# A Minibinder for the Antitermination Protein NusB

The target is bacterial NusB: MLEFNAMLIRPAGVGTWTYLNVPVHVDEVFGTKNQVKVKGTLNDIPFQGTLMPHGDGSHFLVVNKEIRDAARVTTGDTVHCTIEQDFGARAVLAPDDFLQSLMQHESANLFYEELAYSYQKEYVAWIDSAKRPETRTRRIQQAVEKLSRAEKLKS

The starting design is a 74-residue minibinder: SDKYLDELKKLLAELEKKKKEGIEDKEIRRDATMLILILEAMVNPFADNGISMSDDEKKGLIGESRITLAEINQ

Computed backbone of the complex, before any changes:
Amino acid sequence: MLEFNAMLIRPAGVGTWTYLNVPVHVDEVFGTKNQVKVKGTLNDIPFQGTLMPHGDGSHFLVVNKEIRDAARVTTGDTVHCTIEQDFGARAVLAPDDFLQSLMQHESANLFYEELAYSYQKEYVAWIDSAKRPETRTRRIQQAVEKLSRAEKLKS
Amino acid sequence: SDKYLDELKKLLAELEKKKKEGIEDKEIRRDATMLILILEAMVNPFADNGISMSDDEKKGLIGESRITLAEINQ
């Protein structure tokens, strides 16, 4: 587990995207120079994320708007972080309504759990792109039907 | 549809080309490396790092990528 303080940084530009630099050598702590999936807290707000390598043994963390809003922080603030490696499954976080429907249809759920990450992401993105509740409900039902037939969304 | 996707793909390709050719300035090389990783995560749905950004955040990423490319070409 790592615990540290870091400043939120916004690069030059027209937008508001934001990151922090992890102030220790992540490769020495976690034994890899690659991306590291992590979970932890930012100002006591739970989050999941990925440490991305700068290439010199140090890493950065994108702190998106969702996390910043939840923690009530902005660029220039110093934040307190706790992180540990997240060895959890590489599943896309399916929304609760989709998960609830999958759990009612065991064959669909089993196939979804075995799908590669990219194909899980296609289903979730398609469901989440619905702007109306009625369309969303219909897409969930269609997804479960295709998954029950062991089909990818784009087959 | 993501109205920024085509521009993000273009910037990624340009940054990858410049990094492959070599970037002498250490800080510009670090910025380009960071941008490539973020852009790759956003344009490749199979990438294992799952970055989500708002439209304003995507605009900022585009702006920084353009600035970094201009600095490399100096």

The site centres on a hydrophobic patch of the target, formed by the loop residue W17 and the strand residues Y19, M52, F60 and V62. Polar target residues, including Q35, H54, N64 and R68, lie around it. The binder covers this surface with its second and third helices and the loop between them. Every structure and binding effect described here is a computational prediction, not a measurement.

## 1. D48L

Following D48L, the binder is predicted to bind about as tightly as the starting design. In the binder's connecting loop, D48 forms a salt bridge with target R90, whereas leucine only grazes target K37. The ion pair appears to be worth little, as is common where water competes for the charges. The starting design remains the working design.

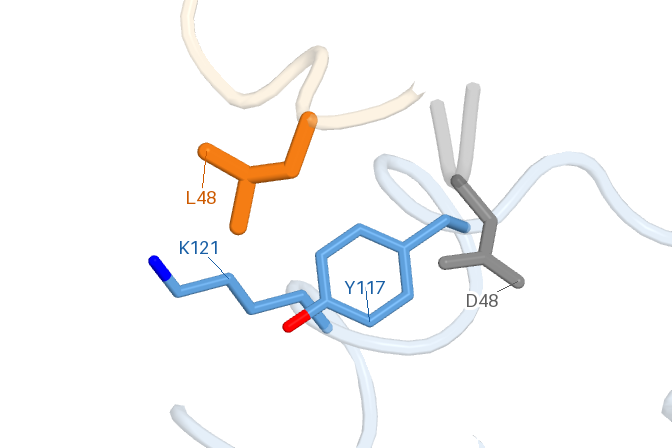
D48L near target Y117 and K121, with the old binder laid onto the new pose, the old side chain gray, the new one orange and target residues blue. The close-ups each come from a single predicted structure, whose polar contacts are dashed; the text goes by what most predictions agree on, which may be fewer bonds.

## 2. R30F/D48K

Against the target, the R30F/D48K candidate is computed to perform far worse than the working design. Binder R30, in helix 2, had rested against target H54 and hydrogen-bonded to it, while binder D48 paired with target R90. Phenylalanine cannot form that hydrogen bond, and lysine reverses the loop residue's charge. Either could be responsible, but the candidate cannot be placed reliably on the target, and both substitutions are dropped.

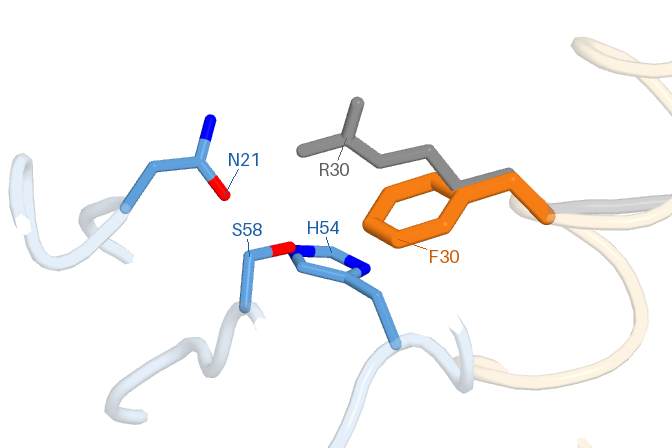
R30F near target N21, H54 and S58, with the variant laid onto the earlier design's pose.

## 3. E57R

It seems from the modelling that E57R, placed in the working design, is strongly unfavorable to binding. Binder E57, in helix 3, lies against target W17, N64 and K65, hydrogen-bonds to the K65 backbone and forms a salt bridge with target R68. The arginine variant has no dependable binding geometry, plausibly because it removes a hydrogen-bond acceptor and brings two positive charges together. Glutamate stays.

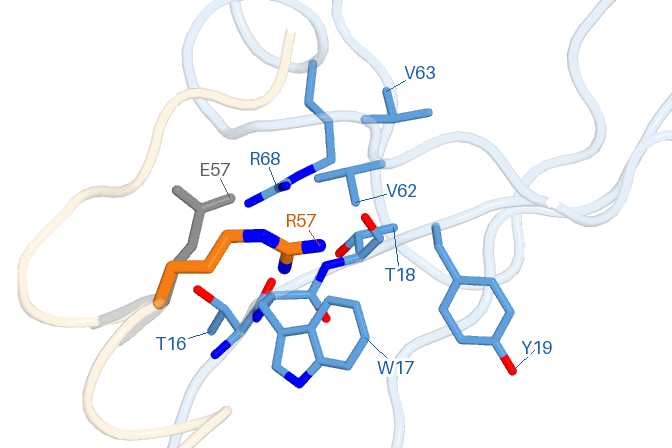
E57R near target W17, V62 and R68, with the variant laid onto the earlier design's pose.

## 4. L37N

Judged against the working design, L37N confers improved predicted binding. Leucine at this helix 2 position offers only nonpolar contact with target M52 and P53. Asparagine still touches both and adds hydrogen bonds to target Q35 and the P53 backbone, while binder T33 comes to rest against target H54. An amide of similar size probably suits the edge of the patch because polar partners are within reach. L37N enters the working design.

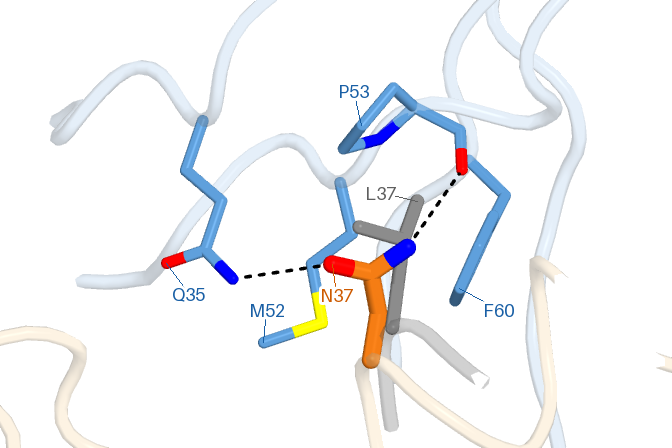
L37N with target Q35, M52, P53 and F60.

## 5. F46W

With F46W, the binder's modelled hold on the target is essentially unchanged. Binder F46, in the connecting loop, leans on target E122, but tryptophan finds no lasting partner. This peripheral contact seems to contribute little, and the substitution is not kept.

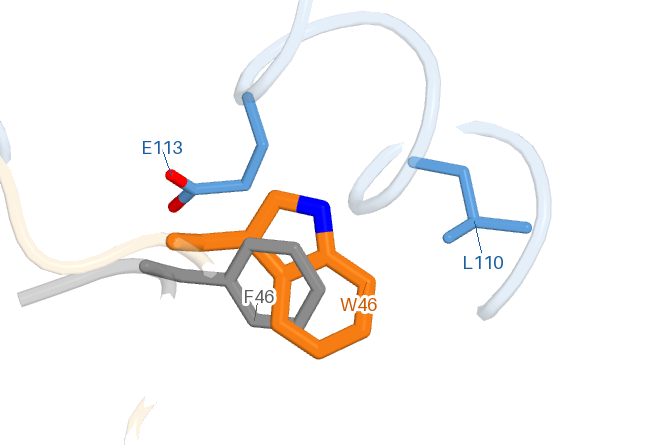
F46W near target L110 and E113, with the old binder laid onto the new pose.

## 6. G50D

Following G50D, the binder is expected to bind about as tightly as the working design. The loop glycine only brushes target T50. Aspartate hydrogen-bonds to that threonine, touches target G49 and forms a salt bridge with target K37. The added contacts bring no evident gain, perhaps because desolvating a carboxylate offsets them. Glycine is retained.

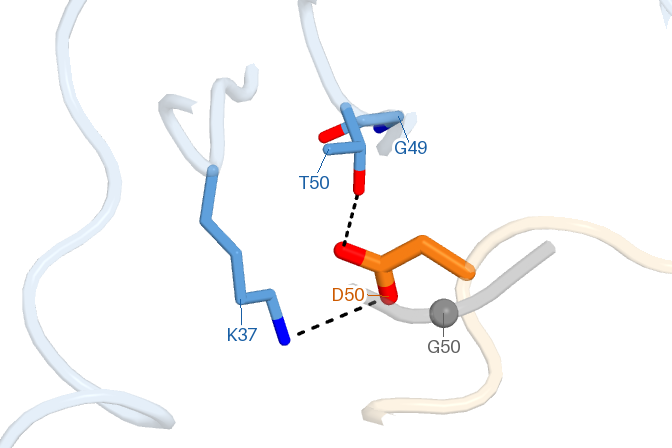
G50D with target K37, G49 and T50, the old binder laid onto the new pose.

## 7. I38F

The I38F candidate is predicted to perform far worse against the target than the working design. From helix 2, binder I38 sits on target W17, F60 and V62, in the middle of the patch. Phenylalanine keeps W17 and V62 but exchanges F60 for target M52, and neighbouring binder N37 loses its contacts with target Q35 and M52. The ring is probably too bulky to fit without disturbing its surroundings, and it is not carried forward.

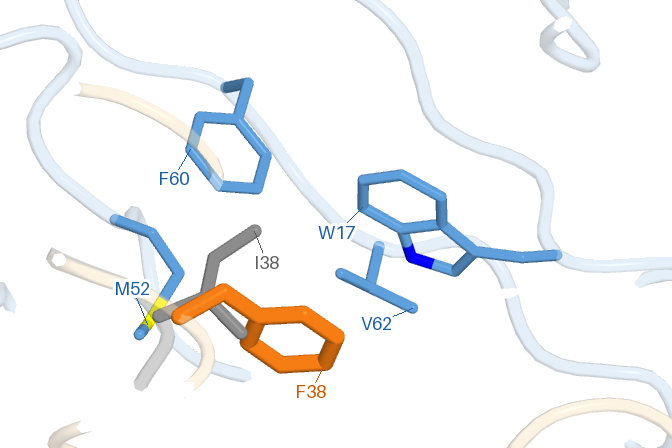
I38F among target W17, M52, F60 and V62.

## 8. E64S

Placed in the working design, E64S appears favorable to computed binding. Binder E64, in helix 3, lies against target P11 and W17 and hydrogen-bonds to the latter. Serine gives up P11, preserves both interactions with W17 and adds a hydrogen bond to the backbone of target A12. Binder D56 also gains a bond to the backbone of target T16, and binder I67 meets A12, suggesting that the shorter side chain lets the helix settle against this target loop. E64S joins L37N in the working design.

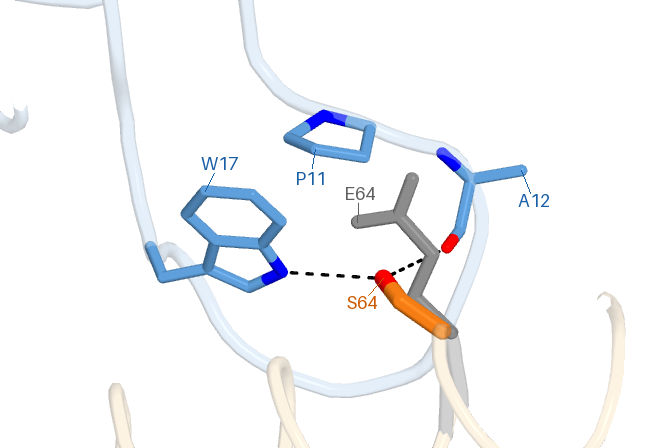
E64S with target P11, A12 and W17, the old binder laid onto the new pose.

## 9. R30H

Relative to the working design, R30H confers diminished predicted binding. Binder R30 at this stage both engages target H54 and forms a salt bridge with target D56. Histidine maintains the H54 interactions but, being shorter and mostly neutral, loses the ion pair. Binder T33 also parts from H54, and binder N37 from target Q35 and M52. Arginine may therefore help seat this stretch of helix 2, and it stays.

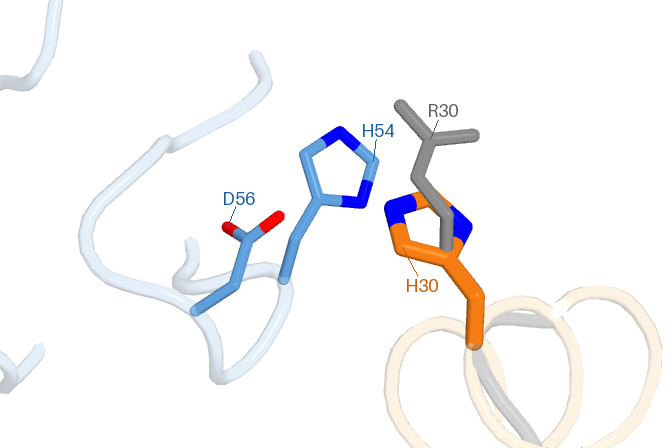
R30H with target H54 and D56, the old binder laid onto the new pose.

## 10. S54D

With S54D, the predicted hold on the target stays much the same. Serine and aspartate at this binder loop position both make only glancing contact with target K65. The new charge forms no salt bridge despite the nearby lysine, and serine is retained.

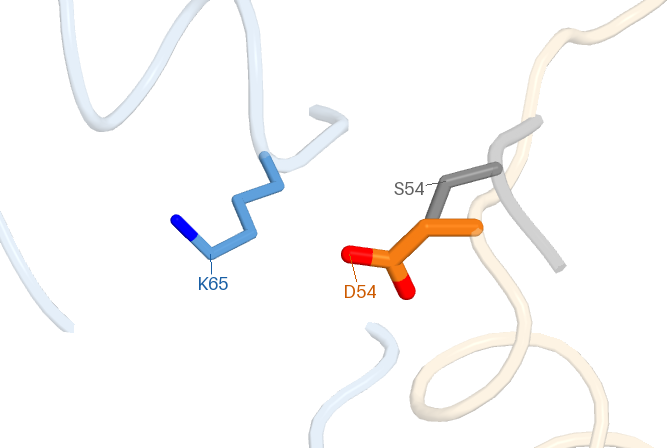
S54D beside target K65.

## 11. D2V/F46Y

Following D2V/F46Y, computed binding is about as tight as in the working design. Binder position 2, near the amino terminus, has no persistent target contact with either side chain. Binder F46 now lies against target F111 and E114, whereas tyrosine merely skims target S118. The binder also loses the salt bridge from its D48 to target K37 and the contacts of its S64 and I67 with target A12. These losses do not explain the level result. Neither substitution is kept.

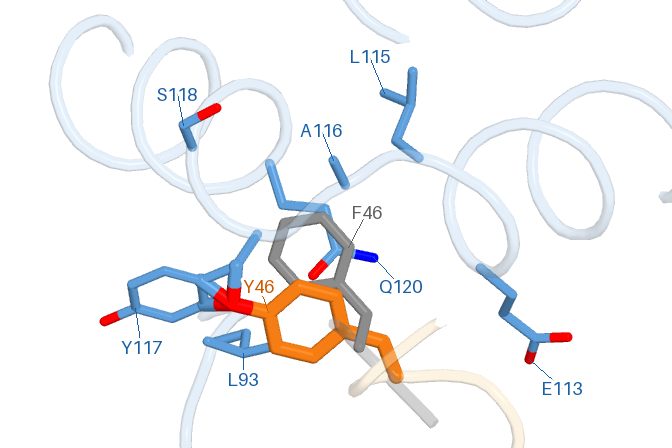
F46Y near target E113, Y117 and S118, with the old binder laid onto the new pose.

## 12. S1T

Against the target, the S1T candidate is modelled to perform on par with the working design. The binder's first residue has no stable partner as either serine or threonine. Elsewhere, binder F46 gains contact with target S118, binder M34 leaves target H54, and the hydrogen bonds to the backbones of target A12 and T16 lapse. These shifts have no clear net effect, and the working design stands.

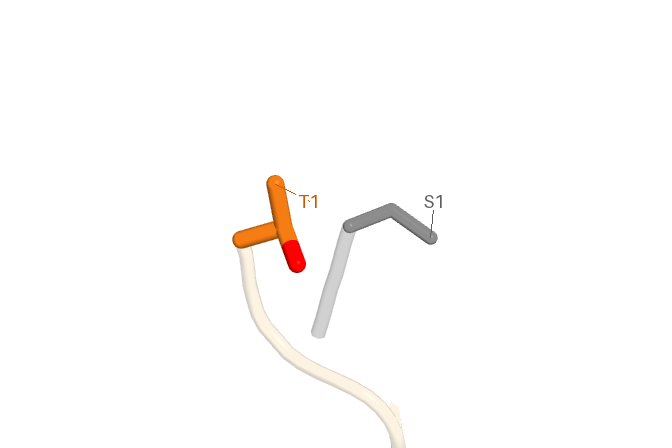
S1T, with the old binder laid onto the new pose and no target residue near enough to draw.

## 13. D2W/I67K

It seems that D2W/I67K is inconsequential for predicted binding. The binder's new tryptophan reaches target Y119 and E122, and the backbone of binder V43 bonds to Y119. In helix 3, lysine forfeits the contact that I67 made with target A12, while binder G60 and S64 lose hydrogen bonds to the backbones of target V14 and A12, respectively. Gains and losses may cancel, or each may be small. The pair is set aside.

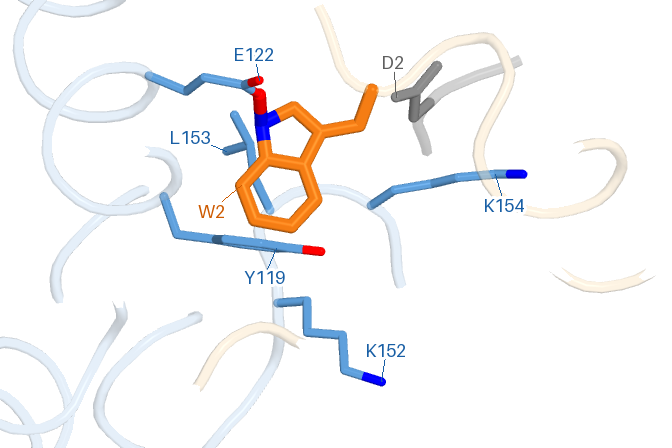
D2W near target Y119, E122 and K152 to K154.

## 14. D2Q/L61I

Judged against the working design, D2Q/L61I confers no appreciable change in modelled binding. Binder position 2 remains unengaged, and isoleucine at position 61 in helix 3 rests on target W17 as leucine does. Binder M53 loses contact with W17, and hydrogen bonds to the backbones of target P53 and V14 disappear, without apparent cost. Neither substitution is carried forward.

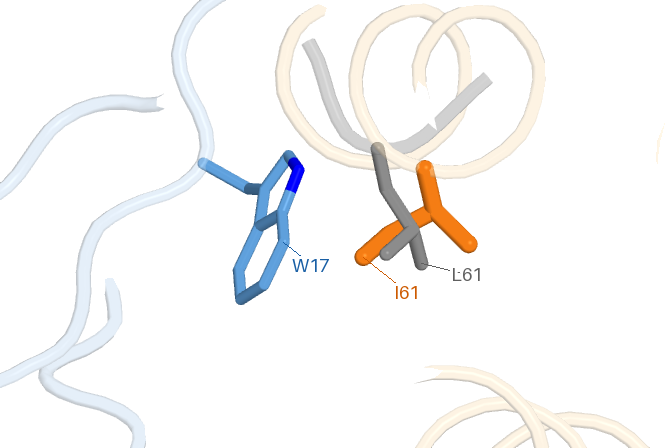
L61I beside target W17.

## 15. I38V/M42V

With I38V/M42V, both in helix 2, the binder's predicted hold on the target tightens. Binder V38 meets the same target residues as isoleucine, W17, F60 and V62, while position 42 has no lasting target contact before or after. Binder N49 gains a hydrogen bond to target Q35, and binder I51 loses contact with target M52. An easier fit for the smaller residue at 38 would agree with the result for phenylalanine, but position 42 could act through the binder's own structure, so neither can be credited alone. Both enter the working design.

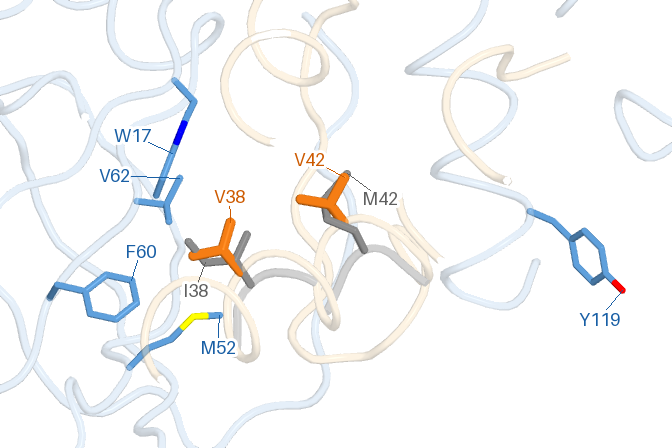
I38V/M42V with target W17, M52, F60, V62 and Y119.

## 16. S52T

Following S52T, the binder is expected to bind as tightly as the working design, or nearly so. This loop residue hydrogen-bonds to target N64 through its backbone in both cases, which probably explains why an extra methyl group matters little. Serine stays.

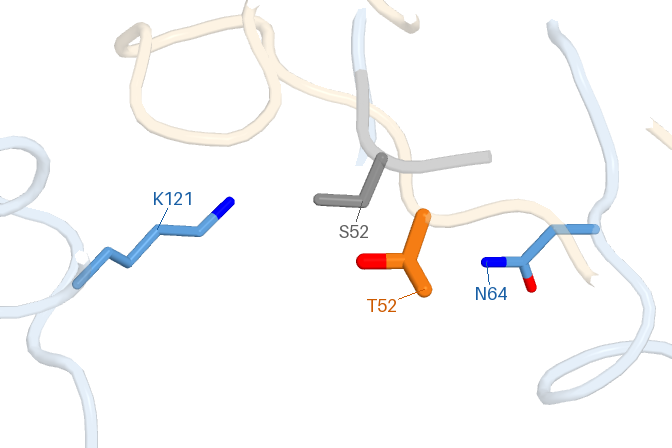
S52T with target N64 and K121.

## 17. M53F/K59E

The M53F/K59E candidate is computed to perform on par with the working design. In the binder's loop, M53 touches target W17, and phenylalanine extends that contact to target V62 and N64. Binder N49 also meets target T50. Position 59, in helix 3, only grazes target V14 with either charge. The broader contact yields no evident advantage, and the pair is not adopted.

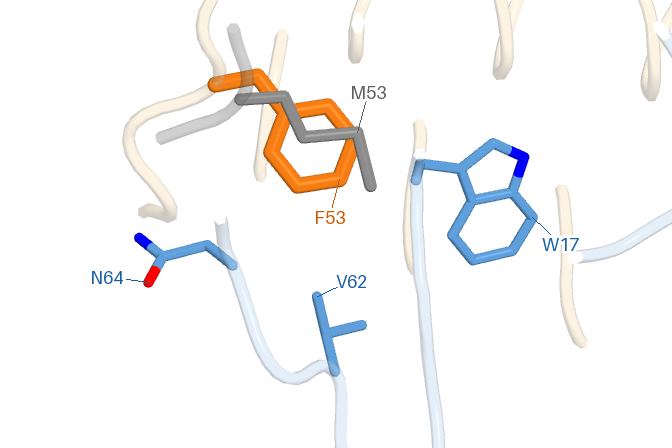
M53F with target W17, V62 and N64.

## The resulting design

The best design of the series carries L37N/I38V/M42V/E64S. It is predicted to bind far better than the starting design, and its interface is modelled with confidence.

Its sequence is: SDKYLDELKKLLAELEKKKKEGIEDKEIRRDATMLINVLEAVVNPFADNGISMSDDEKKGLIGSSRITLAEINQ

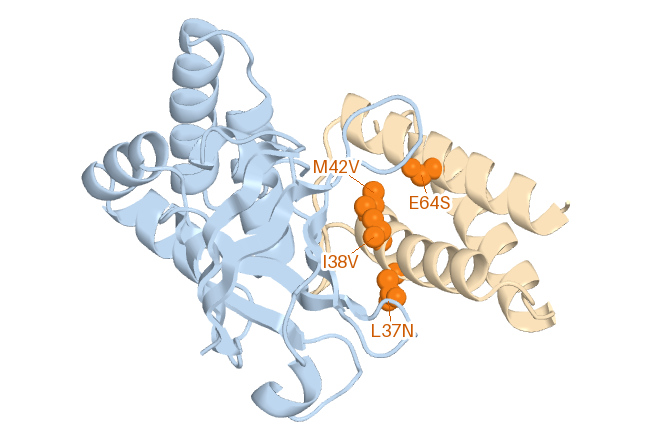
The whole final complex, with the target pale blue, the binder pale orange and the side chains that differ from the start as orange spheres.

## What NusB wants from a binder

The predictions favor a nonpolar surface around target W17, supplied by binder M34, L35, V38, M53 and L61. Binder position 38, which also faces target F60 and V62, suits a compact branched side chain. Phenylalanine is heavily penalized there, although a candidate carrying it at loop position 53 is tolerated.

Around this centre, they favor polar side chains matched to particular partners. Arginine at binder position 30 reaches target H54 and D56, and asparagine at 37 bonds to target Q35 and the P53 backbone. Glutamate at 57 pairs with target R68, and a small hydroxyl side chain at 64 fits beside target A12 and W17.

The changes to avoid, on these predictions, are added bulk at binder position 38, charge reversal at 57 and loss of the arginine at 30. The substitutions tried at the binder's amino terminus and in its connecting loop make little difference to computed binding, even when they add contacts.